Substitutions in a nanobody modelled against a bacterial FeoC domain protein

The target was a bacterial transcriptional regulator, an HTH-type FeoC domain-containing protein.

Target sequence: MILSELRDYLKQQHRLSLLDMANHFDTNADALRGMLSKWVSKGKVKRIDMGASCGTSCCKCDPAMTEIYEWLDNT

Starting nanobody (VHH), numbered sequentially rather than by an antibody scheme: QVQLQESGGGSVQAGGSLRLSCVASGSISSIDGRDWYRQAPGKQRELVAGISSDGRTFYGDFVKGRFTISRDNAKNTVYLQMDSLKPEDTAVYYCAALVRVGSNKYEAYWGHGTQVTVSS

Backbone model:
């Protein structure tokens, strides 16, 4: 999996869960998280944690689906 | 503290329309975006639509132009207009507020959900 392919996919889709990206690229979620975290620190991507404020346990079936990344266009 | 109230759910026939509302109250200045998710029985919660603070909108692939998210900032309300509803759209629809907790990091605060049922 090439880093530019990950960027282009997320840029095109705008907002994806970590699980969506892992399934699309058939790649380990932890490896993707590492790559995405660098873009978060550089302000290219938002990281959104959906599970921390779910209010119920139903959101915790797969941690990778609770991590959402949104591409920040030209900001 | 952010509080969310969903409304507008109910039962409709296939091909029908519903408009969901999500009113935010409390510490609303900390909200960066508002999303709609849905969860059908036996499935994981999935993104339906979202609107960011800059007004940009996002839709899940299954929406295919049938739903429209919009915002009324004066009322702190986000709407989801659902047209051409199909039985597979049957789910509990949740509003989520995206609250800033760090540099480019956000957490979701969820409403209680509103049931949408589409009959064939």

All structures and binding effects described here were inferred by computation, not observed in experiments.

Carrying D35P, N104L and Y106R, the first variant was probably a far weaker binder than the starting design. Originally, D35 in CDR1 formed a salt bridge with target R15. In CDR3, N104 hydrogen-bonded to the backbone of target V40 and Y106 lay against target K46 and I48, and both joined in backbone pairing with that target strand. The variant could not be placed reliably, so no substitution could be singled out. The starting design remained the template, meaning the best design so far, on which each variant was built.

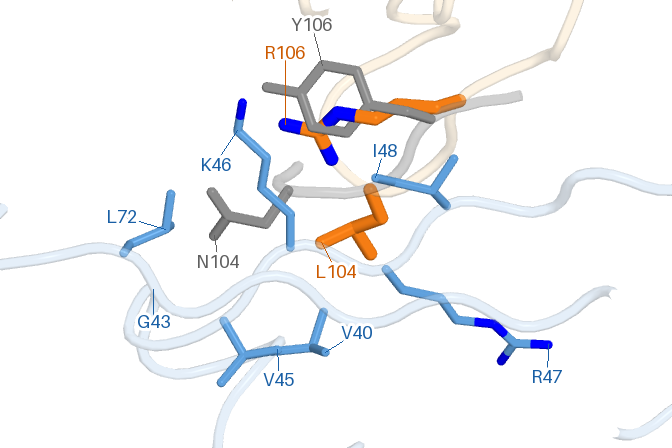
Y106R and N104L laid onto the earlier pose near target V40, K46, R47 and I48, with old side chains in gray, new ones in orange and target residues in blue. Here and below, any dashes link polar atoms that lie close in one sampled model; the text goes by what most predictions agree on, which may be fewer bonds.

The Y106Q variant showed poorer predicted binding than the template and was not kept. The tyrosine had rested on target K46 and I48 while its backbone bonded to R47 and D49. No dependable pose emerged with glutamine, whose flexible side chain may have been a poor replacement for the ring on that surface.

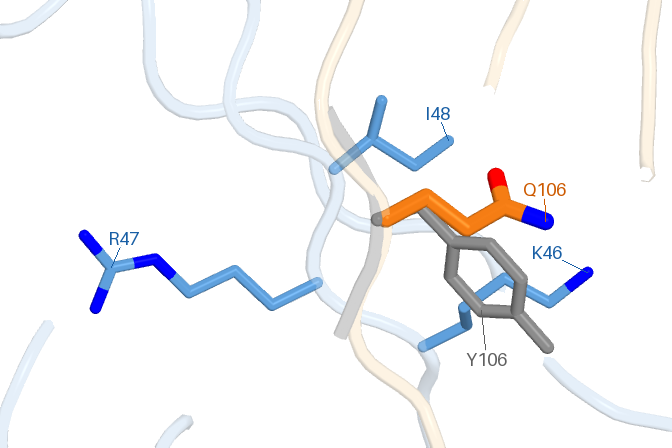
Y106Q beside target K46, R47 and I48.

The mutant combining D35N, R56P and Y106W was expected to bind much less avidly than the template and was discarded. It removed the charges that had linked D35 to target R15 and R56, in CDR2, to target D73, and it put a larger ring at 106. Either lost salt bridge or the added bulk could have mattered, but the modelled complex was too uncertain to tell.

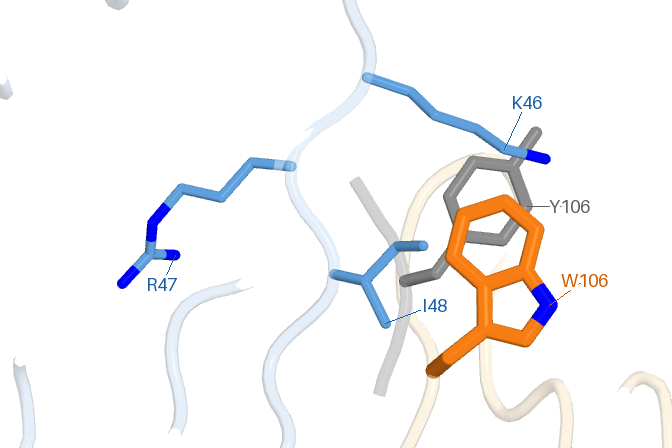
Y106W beside target K46, R47 and I48.

Together, D35A, S103I and E107Y pushed predicted binding sharply downward, and the template stood. In CDR3, S103 had only grazed target V40, and E107 had sat close to the like charge of target D49. Tyrosine removed that charge, but alanine gave up the salt bridge to target R15. Without a trustworthy pose, these effects could not be separated.

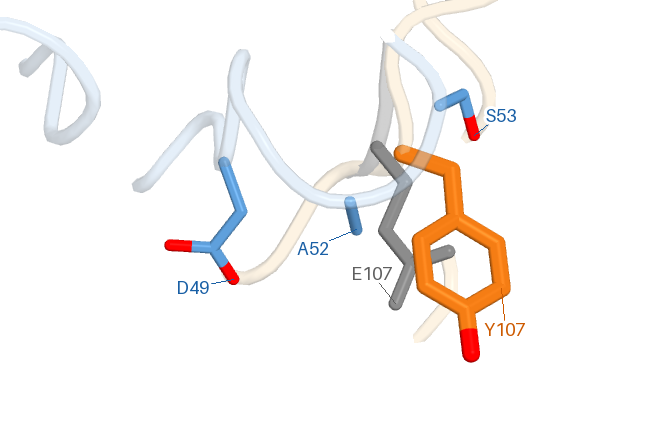
E107Y laid onto the earlier pose near target D49, A52 and S53.

For this binder, D32H, F58Y and K105F were predicted to hinder binding, and none was retained. D32 in CDR1 had formed a salt bridge with target K46, F58 in CDR2 had leaned on target R15 and E70, and K105 in CDR3 had touched target V40. Histidine lacked the negative charge that paired with K46, although the variant's position was too poorly defined to assign a cause.

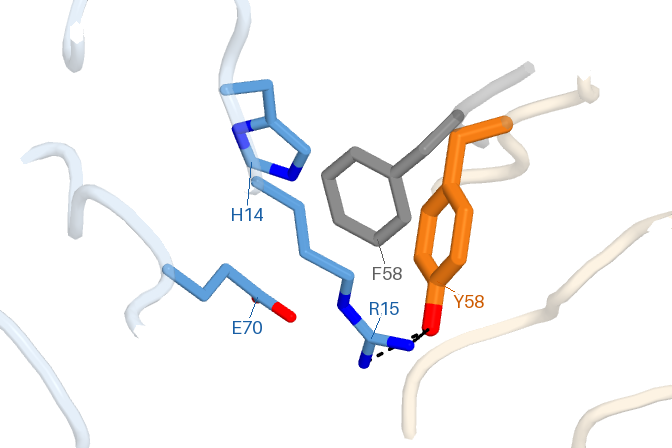
F58Y beside target H14, R15 and E70.

Taken as a set, S52N, Y106R and A108T gave a variant predicted to bind far less tightly than the template, which was kept. S52 in CDR2 had hydrogen-bonded to target E70. A108 in CDR3 had contacted target M50 and made backbone hydrogen bonds to D49 and S53. No convincing pose was found. Arginine at 106, now part of another large loss, would have brought positive charge near target K46, but it was never tested alone.

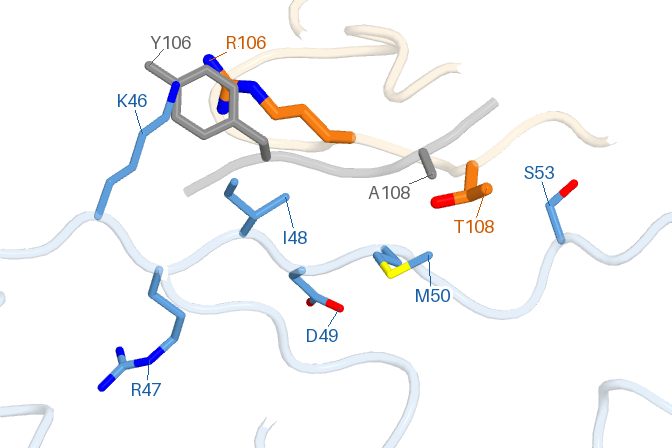
Y106R and A108T along target K46, R47, I48, D49, M50 and S53.

Carrying only D35S, the nanobody was probably a much weaker binder than the template, and the substitution was rejected. Serine was shorter and uncharged, so it could not reproduce the salt bridge with target R15, and the complex no longer had a well-defined arrangement. This pointed to D35 as an anchor, whose loss might have sufficed to explain the earlier variants with proline, asparagine or alanine there.

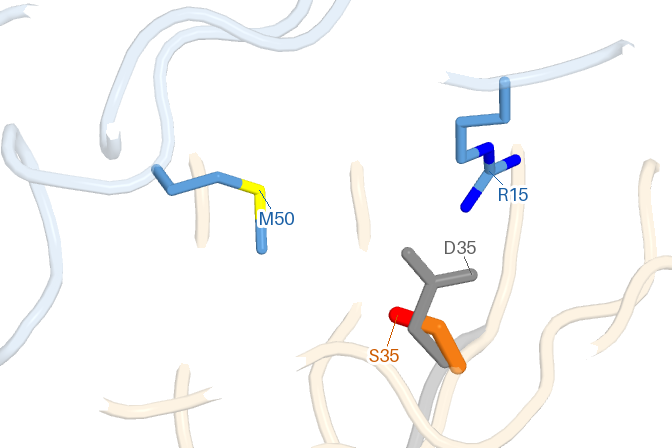
D35S laid onto the earlier pose near target R15 and M50.

The K105E and Y106N variant showed better predicted binding and became the template. Where K105 had rested against target V40, E105 formed a salt bridge with target R47. N106 preserved the tyrosine's contact with target K46 and I48 and its backbone bonds to R47 and D49, and it added a hydrogen bond to K46. Elsewhere, binder D32 lost its salt bridge with K46. An acid and a short amide plausibly suited this basic stretch of the target, though their separate contributions were unknown.

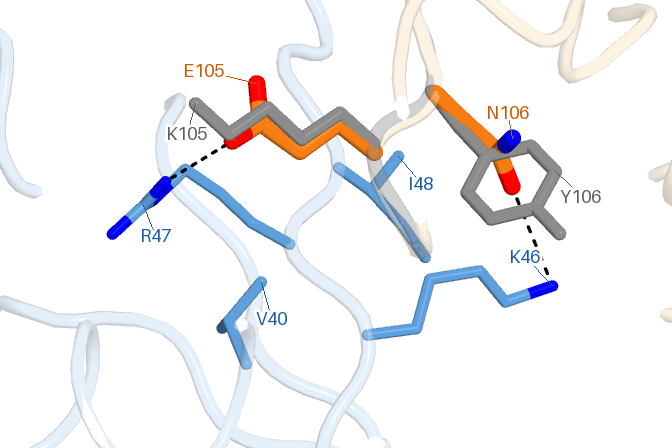
K105E and Y106N beside target V40, K46, R47 and I48.

The mutant with N106V and A108W was expected to bind far less avidly than the new template and was dropped. Valine could not make the asparagine's side-chain hydrogen bond to target K46. Tryptophan may have been too large where alanine had met target M50 and paired its backbone with D49. Both explanations were tentative, since the variant's placement was unreliable.

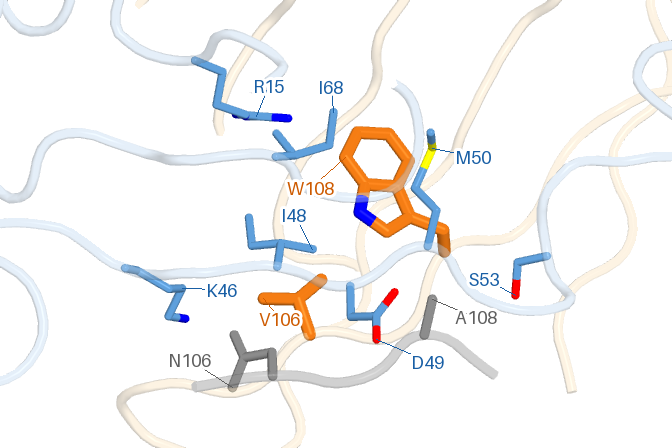
N106V and A108W near target K46, I48, D49 and M50.

In combination, the CDR3 substitutions V99M, S103P and E107R pushed predicted binding upward, and all were carried forward. Position 99 made no lasting contact with either side chain, and P103, like the serine, only brushed target V40. At 107, an acid facing the acidic target D49 gave way to an arginine that formed a salt bridge with it. Turning repulsion into attraction was the likeliest source of the gain, although an effect of the other substitutions on loop shape could not be excluded.

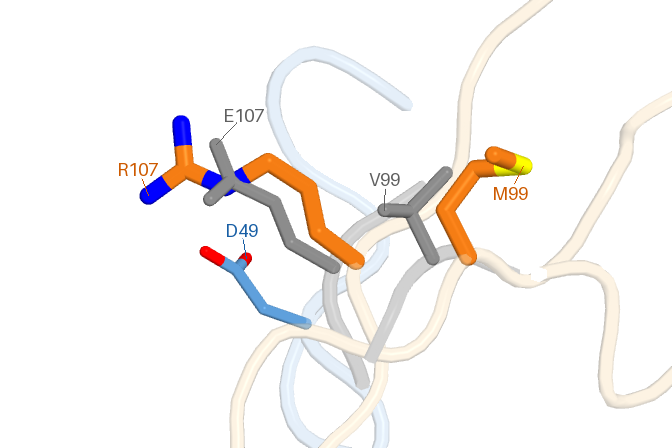
E107R and V99M, with target D49.

For this binder, S52D and F58Y were roughly neutral for predicted binding, so the template was unchanged. S52, by then only just reaching target E70, became an aspartate close to that like charge. F58 had lain against target H14 and R15, whereas Y58 kept only H14. Both changes looked unfavorable, and the contacts did not explain why they cost so little.

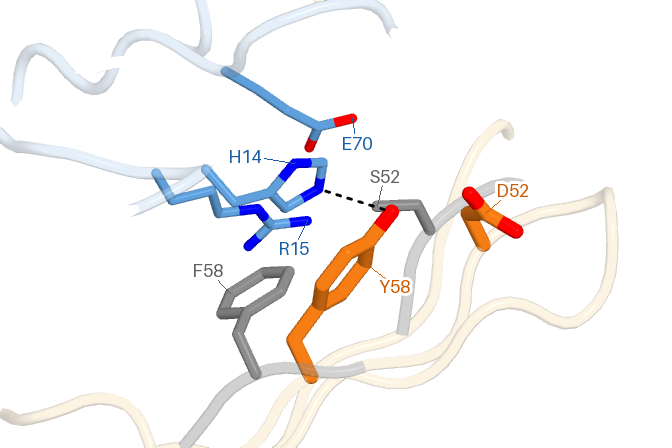
F58Y and S52D beside target H14, R15 and E70.

Taken together, D35W, R56K and R107N were predicted to leave the nanobody binding far less tightly than the template, and they were set aside. The original residues had formed salt bridges with target R15, D73 and D49, respectively, and only lysine conserved its charge. The variant had no credible pose. The result again fitted a need for aspartate at 35, with the loss of R107 possibly adding to the damage.

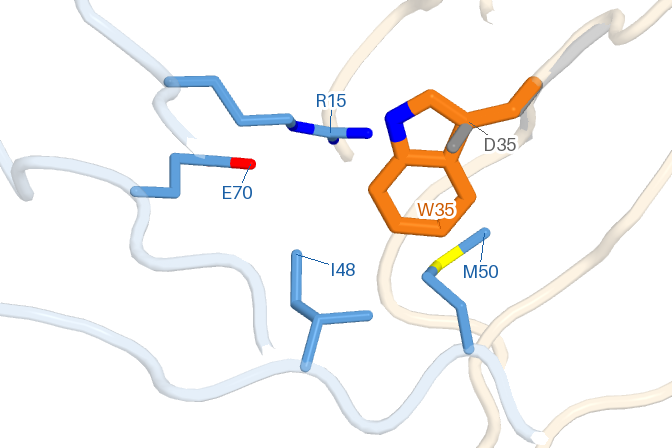
D35W laid onto the earlier pose near target R15, I48, M50 and E70.

Carrying D54Q, the nanobody was probably a stronger binder than the template, which it replaced. Neither aspartate nor glutamine at this CDR2 position held a consistent contact with the target, so the contacts offered no explanation. An indirect effect on loop conformation or overall charge was possible.

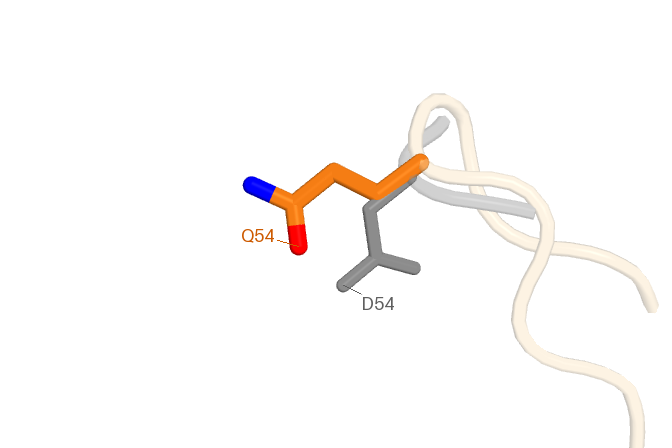
D54Q, with the old binder laid onto the new pose and no target residue near enough to draw.

The variant with N104G, N106Y and A108L showed better predicted binding and became the template. G104 gave up the asparagine's hydrogen bond to the backbone of target V40 but stayed paired with R47. The restored Y106 lost the hydrogen bond to target K46 while keeping its contact with K46 and I48, and the salt bridge between binder D32 and K46 returned. L108 maintained the backbone bond to target D49 and reached I48 as well as M50. Fuller coverage of these hydrophobic residues may have helped, but no substitution was isolated.

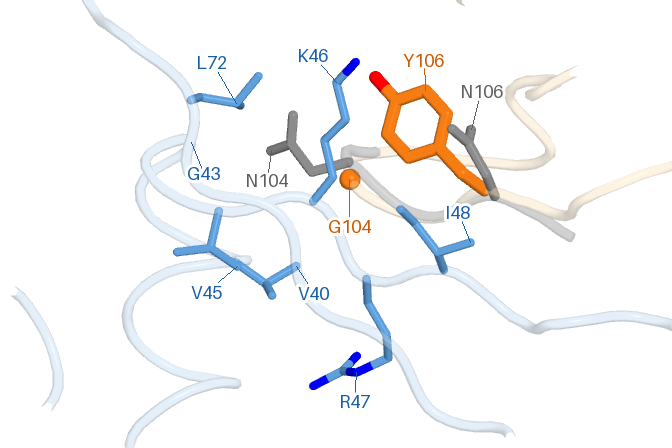
N106Y and N104G near target V40, K46, R47 and I48.

The mutant bearing D32E, G104L and L108W was expected to bind much less avidly than the template and was not adopted. It lengthened the acid that paired with target K46, added bulk where the glycine backbone met R47, and enlarged the side chain covering I48 and M50. Its pose was unresolved. Leucine at 104 and tryptophan at 108 had each appeared in an earlier large loss, which suggested limited room without establishing it.

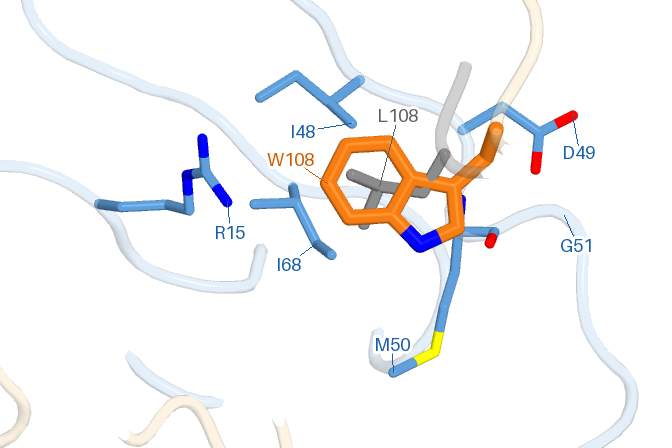
L108W laid onto the earlier pose near target R15, I48, D49 and M50.

Jointly, D32P, R56K and L98K pushed predicted binding downward, and the template was retained. P32 lost the salt bridge with target K46 and made no lasting contact. K56 kept the salt bridge with target D73 but not the arginine's additional packing. In CDR3, K98 still touched target I48, as leucine had, and gained a salt bridge with E70, but it lay close to the positive R15 and K46. That repulsion and the lost contacts may have outweighed the new charge pair.

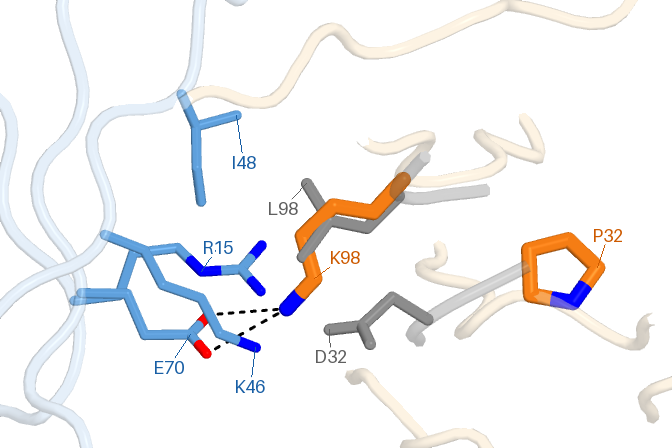
L98K and D32P near target R15, K46, I48 and E70.

The best design overall carried D54Q, V99M, S103P, N104G, K105E, E107R and A108L, with tyrosine back at 106. It was predicted to bind far better than the starting design, and its modelled interface was moderately confident.

Final sequence: QVQLQESGGGSVQAGGSLRLSCVASGSISSIDGRDWYRQAPGKQRELVAGISSQGRTFYGDFVKGRFTISRDNAKNTVYLQMDSLKPEDTAVYYCAALMRVGPGEYRLYWGHGTQVTVSS

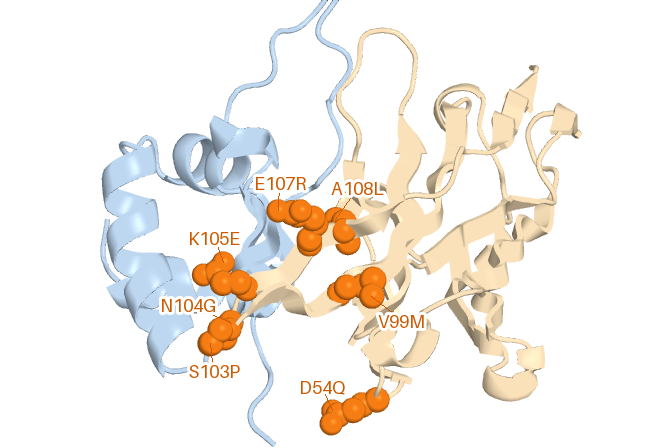
The final complex, with the target in pale blue, the binder in pale orange and side chains that differ from the start as orange spheres.

The predictions favored a binder whose CDR3 backbone paired with the target strand at R47 and D49, through positions 104, 106 and 108, with complementary charges around it. D35 opposite target R15 had the clearest support, since every variant replacing it fared far worse. The best design also placed E105 against target R47, R107 against D49, D32 against K46 and R56 against D73. Neutral Q54 was preferred to aspartate for reasons that remained unclear.

Target I48 and M50 appeared to suit medium-sized hydrophobic side chains, supplied by binder L98 and L108, with framework W110 also on M50 and F58 against H14 and R15. Tyrosine or asparagine at 106 and glycine or asparagine at 104 were accommodated. The predictions argued against replacing D35 and against glutamine at 106. With less certainty, because these changes never came alone, they also disfavored arginine at 106, leucine at 104, tryptophan at 108, an acid facing target D49, and a positive charge at 98 near target R15 and K46.